Student: Which surface does this antibody Fv cover on its target, a DUF3791 domain-containing protein from Clostridium?

The target sequence is: MTNKYSYKGQDITLDIIMKVEKIISIICEKTGETFEEVLKKFYKSNTYKALQNTESVLWAESSQYIVDELFREWESK

The starting Fv is: VH: EVHLLESGGNLVQPGGSLRLSCAASGFTFSKYIMSWVRQAPGKGLEWVSGVTSSGGNTDYADAVKGRFTITRDNSKNTLYLQMNSLRAEDTAIYYCAKGGPGSQVGYPASWGQGTLVTVSS VL: DIQMTQSPSSLSASVGDRVTITCQASQDVSNWLAWYQQKPGKAPELRIYDASNLQTGVPSRFSGSGSGTDFTFTISSLQPEDIATYYCQQKSRLRSTFGPGTKVDIK

This is the structural model for those sequences.
Amino acid sequence: MTNKYSYKGQDITLDIIMKVEKIISIICEKTGETFEEVLKKFYKSNTYKALQNTESVLWAESSQYIVDELFREWESK
Amino acid sequence: EVHLLESGGNLVQPGGSLRLSCAASGFTFSKYIMSWVRQAPGKGLEWVSGVTSSGGNTDYADAVKGRFTITRDNSKNTLYLQMNSLRAEDTAIYYCAKGGPGSQVGYPASWGQGTLVTVSS
Amino acid sequence: DIQMTQSPSSLSASVGDRVTITCQASQDVSNWLAWYQQKPGKAPELRIYDASNLQTGVPSRFSGSGSGTDFTFTISSLQPEDIATYYCQQKSRLRSTFGPGTKVDIK
């Protein structure tokens, strides 16, 4: 079900899971949208796809940096 | 450029009703949180109500909950505030406000000129 | 509703002075706080969001700091065009509360 994530021999699966939870929480607080609505929109984003690709190193950025990238992506669509 | 034009402000008696409109242009209305903020003459700002970009979620200040209803029509680029059971303390200039872009979402960033509501017998 | 206070309610300062305004929330609001400038007869303008981020185009003499319940807005060198009333605003989801405002004048 949940893919195992690693980077340079380190298991970063929990780090990515916690990052995703934090990102969704921030977006809910900023927008007032429900968790489900935010999750659906986030799940389809290119930013989420990049986060899942551990070679992107996006997972190492702050939650707020990733949220800013998401808002930039969503505004451009 | 972003343009917000409020209308419908009027003199009404206590207990009366009024519907405010805010016509929006210069941006994609359906992408932004919208809110109403009021300011009694010579007084501070008071947040009244907000609505998500889709219109699916709304919230209200305690002082107006149960009496005011915020709605939006994304096909007409218009925000509304239905005000019922009006009281003297509802007297204010009512501003329509658009949430900011990006991480400013949820903070009123672009404001109209306001429309005056006076509740007096 | 969360209660917000601001101090001072008004102040007068000279051009070039450092001006500090504080804002306090009745409960922890994390960093979900903004600062607005309202000049006489005009609609408010957003200056700081998320406690410390300057909106694009806002002069660098403006700054914000704080988290939780205590927040500070600073003008490092007051200019004549900064005469205004300043409001803090907290938010959580859609719900929001403005502080009562701080009127800033030039001596």

Tutor: It covers a helix end and the following loop, from Ile26 to Thr34, plus a helical face bearing Gln64, Asp68, Phe71 and Glu75. Numbering runs sequentially along each chain. HC and LC mark the antibody's heavy and light chains, and unmarked residues are the target's. Every structure and every effect on binding here is calculated, not measured. Each design is compared with the best so far, the reference.

Student: What happens with HC Gly102→Val and HC Gly106→Trp?

Tutor: Both sit in CDR-H3, where the backbone of HC Gly102 hydrogen-bonds to Glu75 and HC Gly106 grazes Lys30. Computed binding goes down sharply, and no reliable complex emerges. The loop may need glycine's compactness or flexibility, though either mutation could be responsible.

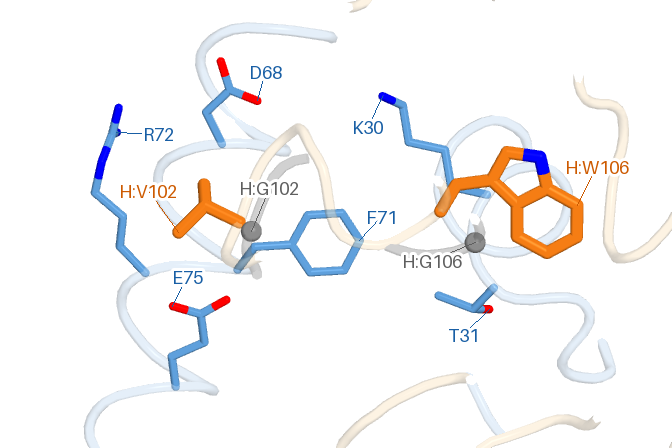
HC Gly102→Val and HC Gly106→Trp near Lys30, Phe71 and Glu75, with old side chains gray, new ones orange and target residues blue. Dashes in these pictures mark polar contacts in a single prediction; the text counts only contacts that most of the models share.

Student: How about HC Asn57→Lys with LC Arg93→Asn?

Tutor: HC Asn57, in CDR-H2, brushes Gly32 through Thr34 and Glu37. LC Arg93, in CDR-L3, lies against Glu29 and Gly32, hydrogen-bonding to Glu29 and the Glu33 backbone. Computed binding goes down. The lysine bonds to the Gly32 backbone, but the asparagine keeps only the backbone pairing with Glu29, and HC Lys31 releases Glu75. Arginine's reach is probably missed.

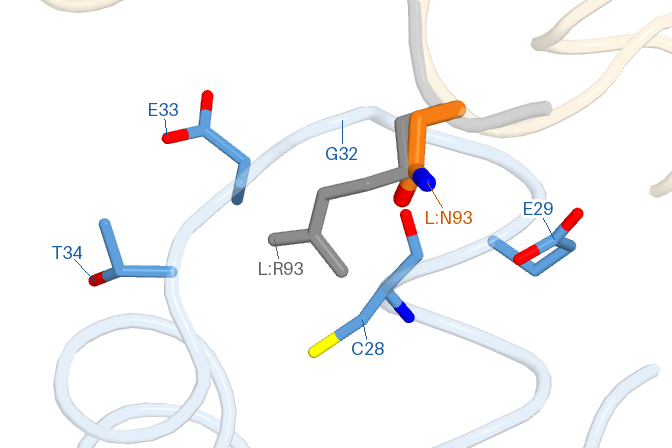
LC Arg93→Asn beside Glu29, Gly32 and Glu33.

Student: And HC Val105→Tyr with LC Lys91→Glu?

Tutor: HC Val105 nestles against Lys30, Thr31 and Phe71, while LC Lys91 hydrogen-bonds to the backbone of Glu29 and Lys30. There is a steep drop in computed binding, with no trustworthy placement. Glutamate cannot donate hydrogen bonds to backbone carbonyls, and tyrosine may crowd the valine's niche.

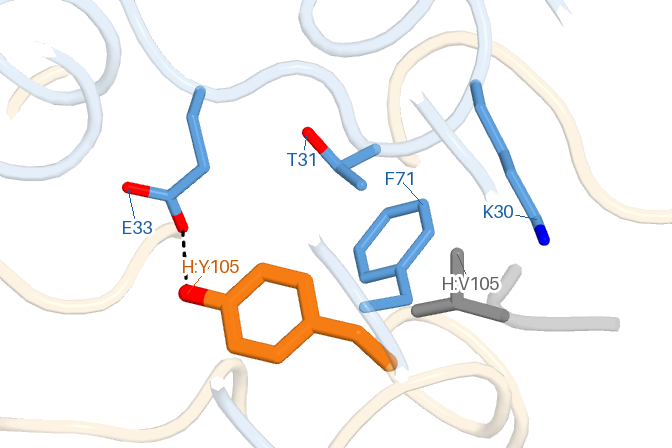
HC Val105→Tyr with Lys30, Thr31 and Phe71.

Student: What does HC Thr52→Ser do alongside HC Gly106→Ile?

Tutor: The threonine rests on Gly32 and Glu33, and the glycine sits at the edge of Lys30. Computed binding goes far down, leaving the pose uncertain. Serine merely sheds a methyl group, so I suspect the branched isoleucine more.

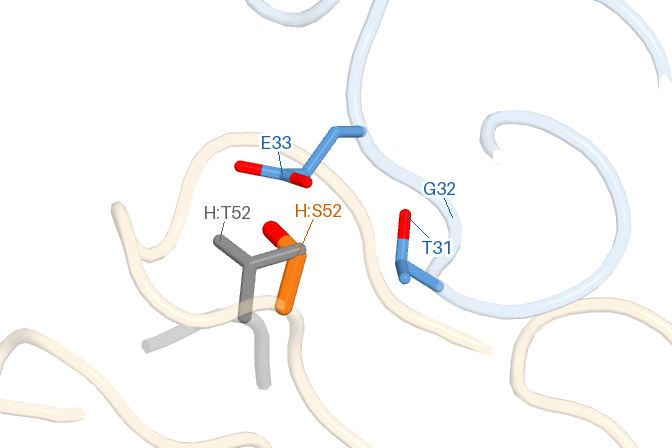
HC Thr52→Ser next to Thr31, Gly32 and Glu33.

Student: What about HC Gly102→Gln with LC Leu94→Tyr?

Tutor: The glycine supplies the backbone bond to Glu75, and the leucine skims Thr31 and Gly32. This pair sends computed binding down heavily, without a dependable structure. Both side chains grow, possibly beyond the available room.

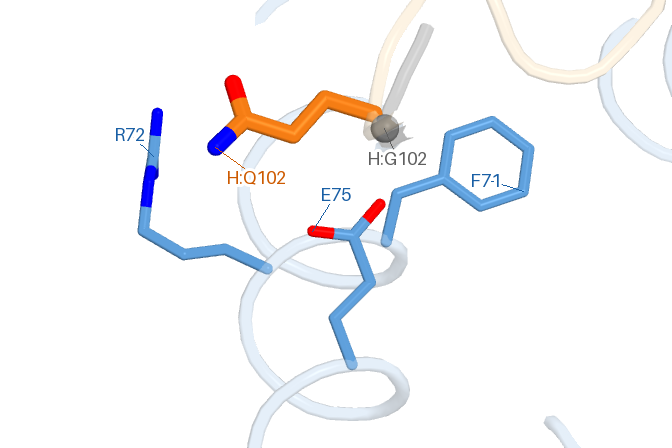
HC Gly102→Gln near Phe71, Arg72 and Glu75.

Student: Suppose HC Ile33→Leu comes with HC Gly106→Glu?

Tutor: HC Ile33, in CDR-H1, leans on Thr31, and HC Gly106 lightly meets Lys30. Computed binding goes down a long way, and the arrangement is unresolved. Glutamate might seem a natural partner for Lys30, but charge helps only if the side chain fits. The leucine's altered branching could also contribute.

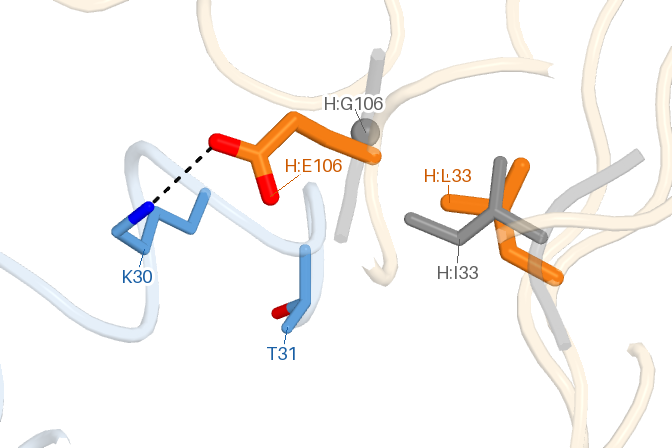
HC Ile33→Leu and HC Gly106→Glu with Lys30 and Thr31.

Student: How does HC Thr52→Ser fare with HC Asn57→Arg?

Tutor: The threonine covers Gly32 and Glu33, with the asparagine loosely alongside that loop. Computed binding holds about level, so the reference stays. Serine only brushes Glu33, while arginine settles against Thr34, perhaps an even trade. That tolerance of serine points to HC Gly106→Ile as the likelier cause of the earlier drop.

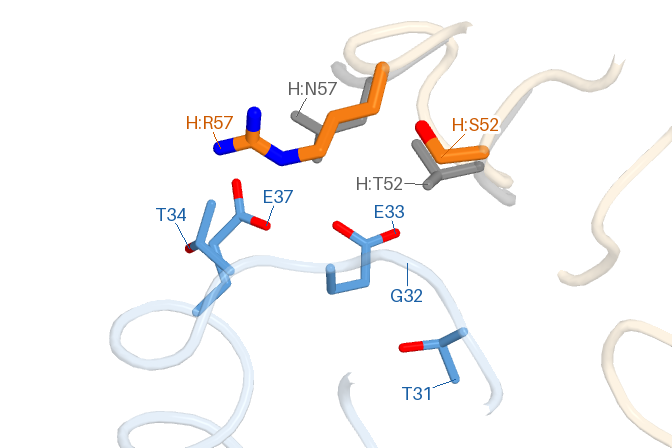
HC Asn57→Arg and HC Thr52→Ser along Gly32, Glu33, Thr34 and Glu37.

Student: What comes of HC Gly102→Ser with LC Asp50→Asn?

Tutor: The glycine's backbone holds Glu75, and LC Asp50, in CDR-L2, forms a salt bridge with Lys30. Down goes computed binding, by a wide margin, with no convincing pose. Asparagine lacks the charge for that bridge, and even serine may disturb the heavy-chain loop.

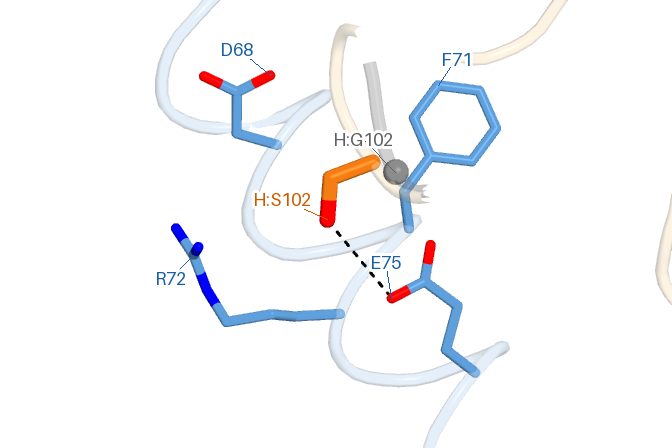
HC Gly102→Ser near Asp68, Phe71 and Glu75.

Student: And HC Gly106→Asp with LC Trp32→Glu?

Tutor: The glycine borders Lys30, while the CDR-L1 tryptophan lies across Ile26, Glu29 and Lys30. Computed binding goes down severely, and the model cannot settle on a complex. Glutamate would replace a broad ring with a negative charge beside Glu29, plausibly compounding the loss of glycine.

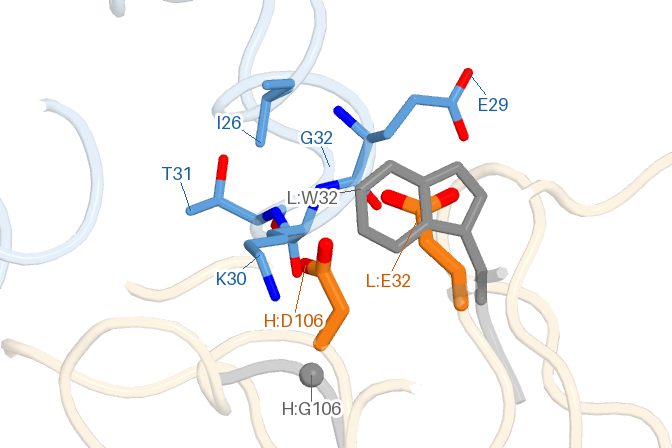
LC Trp32→Glu and HC Gly106→Asp, overlaid on the reference pose, near Ile26, Glu29 and Lys30.

Student: What about LC Trp32→Phe with LC Asn53→Arg?

Tutor: The tryptophan covers Ile26, Glu29 and Lys30, and the CDR-L2 asparagine has no steady partner. Computed binding goes up, making this the reference, with both mutations carried forward. Phenylalanine covers the same residues, and arginine reaches Asp68 to form a salt bridge. Gaining a charge pair while keeping the aromatic contact is a likely explanation, though neither mutation appears alone.

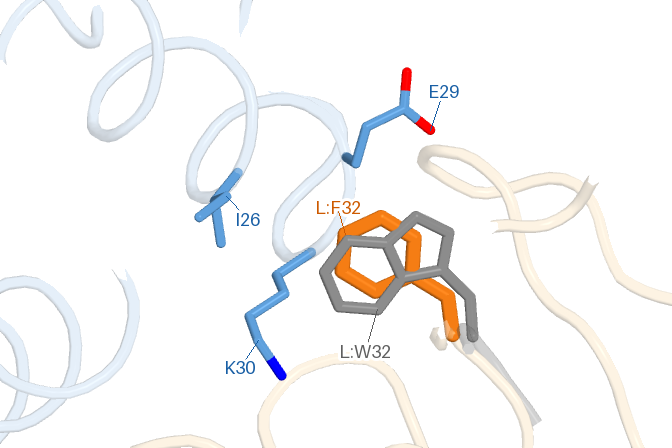
LC Trp32→Phe against Ile26, Glu29 and Lys30.

Student: What follows from HC Val105→Trp with LC Ser92→Arg?

Tutor: The valine sits among Lys30, Thr31 and Phe71, and the serine hydrogen-bonds to Glu29. Computed binding goes down sharply, with no credible pose. Two much larger residues may be more than the center of the interface can accommodate.

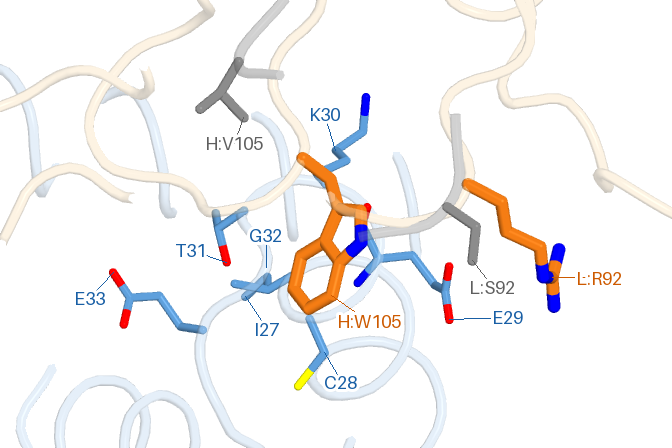
HC Val105→Trp and LC Ser92→Arg, overlaid on the reference pose, near Glu29, Lys30 and Thr31.

Student: And HC Phe29→Leu with HC Ser53→Ala?

Tutor: The CDR-H1 phenylalanine makes no lasting target contact, and the CDR-H2 serine just grazes Glu33. Computed binding goes up, and both mutations enter the reference. Neither new residue adds a contact. Instead, HC Ser54 hydrogen-bonds to Glu33 through backbone and side chain, and HC Asn57 bonds to the Gly32 backbone, while HC Lys31 loses its bond to Glu75. The loops may seat differently, an indirect effect I cannot assign to either mutation.

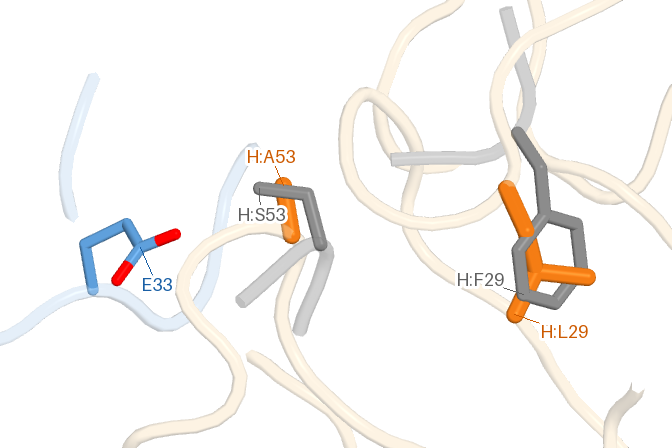
HC Ser53→Ala and HC Phe29→Leu, shown with Glu33.

Student: How do HC Val105→Trp and LC Ser92→Arg behave on this reference?

Tutor: The valine still meets Lys30, Thr31 and Phe71, and the serine still bonds to Glu29. Computed binding again goes far down. This time a pose is available: tryptophan touches Phe71 and Trp74 but leaves Lys30 and Thr31, and arginine forms a salt bridge with Glu29. Meanwhile LC Phe32 loses Ile26, LC Lys91 loses the Lys30 backbone, and LC Arg93 loses a bond to Glu29. The new bridge apparently cannot repay that disruption.

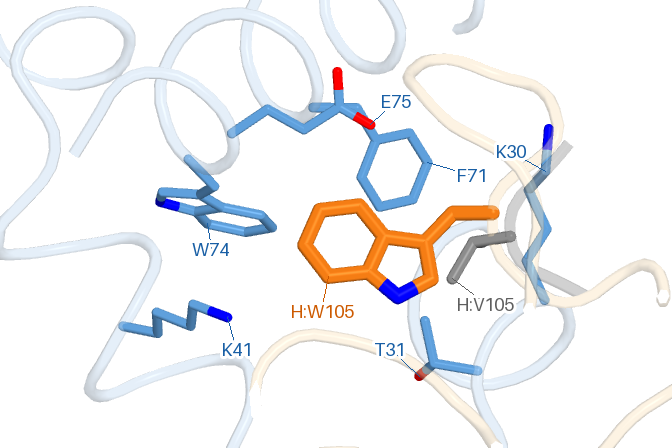
HC Val105→Trp with Lys30, Thr31, Phe71 and Trp74.

Student: What about HC Pro101→Leu with LC Asp50→Asn?

Tutor: The CDR-H3 proline brushes Glu75, and the aspartate pairs with Lys30. The pair takes computed binding down steeply. Leucine rests on Glu75 and LC Arg93 gains a salt bridge with Glu29, but asparagine scarcely reaches Lys30. HC Ser103 loses its bonds to Lys30 and Asp68, and LC Phe32 leaves Ile26. Both designs lacking this aspartate suffer, suggesting that its charge anchors Lys30, although each carries another mutation.

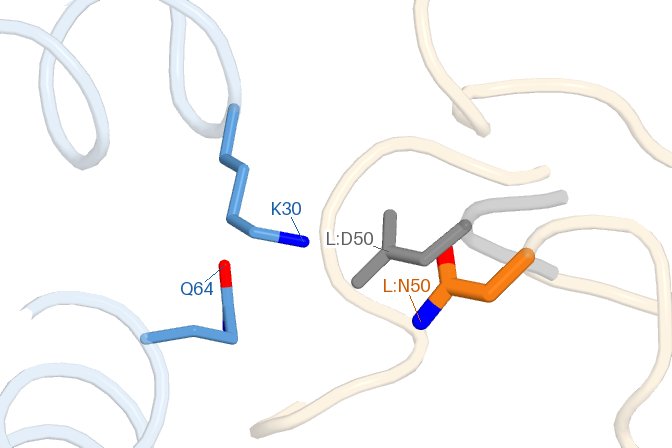
LC Asp50→Asn near Lys30 and Gln64.

Student: And HC Gly99→Ser with HC Val105→Trp?

Tutor: This CDR-H3 glycine has no stable target contact, while the valine touches Lys30, Thr31 and Phe71. Computed binding goes down, though less than when this tryptophan accompanies LC Ser92→Arg. The serine stays clear of the target and tryptophan keeps the valine's partners, yet HC Asn57 lets go of Gly32 and HC Ser103 of Asp68. The ring seems to fit, perhaps at its neighbors' expense.

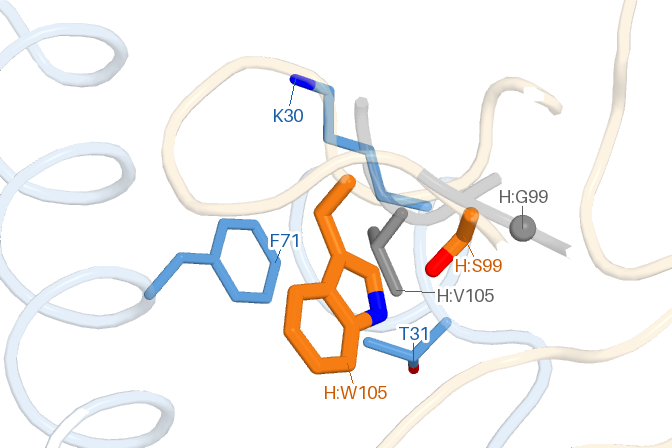
HC Val105→Trp and HC Gly99→Ser, shown with Lys30, Thr31 and Phe71.

Student: What does HC Thr52→Ser do with HC Pro101→Ala?

Tutor: The threonine lies on Gly32 and Glu33, and the proline skims Glu75. Computed binding is essentially unchanged, so neither mutation is kept. Alanine still skims Glu75, serine hydrogen-bonds to Glu33, HC Asn57 switches from Gly32 to Glu33, and LC Leu94 settles on Gly32. HC Ser103 loses Asp68, so gains and losses may cancel.

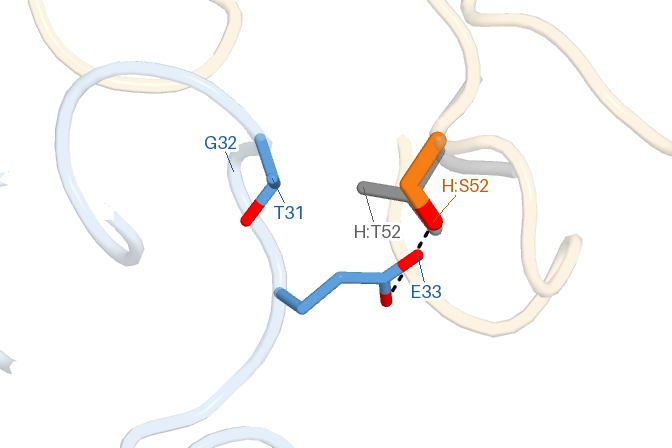
HC Thr52→Ser beside Thr31, Gly32 and Glu33.

Student: Which design is best overall?

Tutor: The one carrying LC Trp32→Phe, LC Asn53→Arg, HC Phe29→Leu and HC Ser53→Ala. Its computed binding is far above that of the start, with moderate confidence in the modelled interface.

Its sequence is: VH: EVHLLESGGNLVQPGGSLRLSCAASGFTLSKYIMSWVRQAPGKGLEWVSGVTASGGNTDYADAVKGRFTITRDNSKNTLYLQMNSLRAEDTAIYYCAKGGPGSQVGYPASWGQGTLVTVSS VL: DIQMTQSPSSLSASVGDRVTITCQASQDVSNFLAWYQQKPGKAPELRIYDASRLQTGVPSRFSGSGSGTDFTFTISSLQPEDIATYYCQQKSRLRSTFGPGTKVDIK

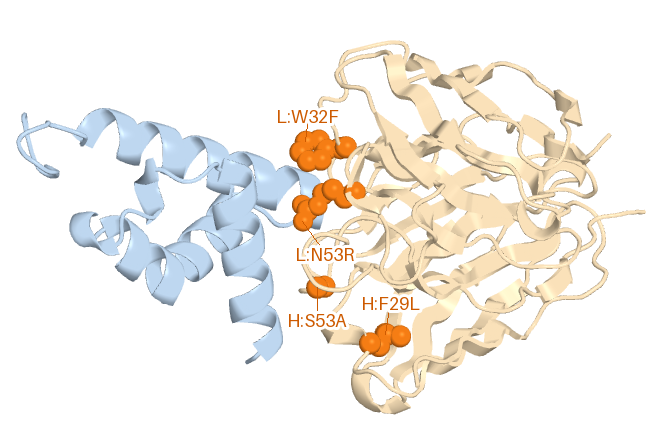
The final complex, with the target pale blue, the antibody pale orange and side chains that differ from the start as orange spheres.

Student: So what does this target want from a binder?

Tutor: The predictions favor a close fit around Glu29 and Lys30: an aromatic ring at LC 32, a negative charge at LC 50, and hydrogen bonds from LC Lys91, the small LC Ser92 and the long LC Arg93. They favor arginine at LC 53 facing Asp68, and compact polar residues at HC 54 and 57 along Gly32 and Glu33, where HC 52 accepts threonine or serine. HC Ile33 covers Thr31. In CDR-H3, they favor glycines at 102 and 106, serine at 103 linking Lys30 and Asp68, and a modest hydrophobic valine at 105 against Phe71.

Since the mutations come in pairs, individual blame remains an inference. Still, the predictions argue against replacing those glycines, putting large rings at HC 105, neutralizing LC Asp50, or placing acids at LC 32 or 91 beside Glu29.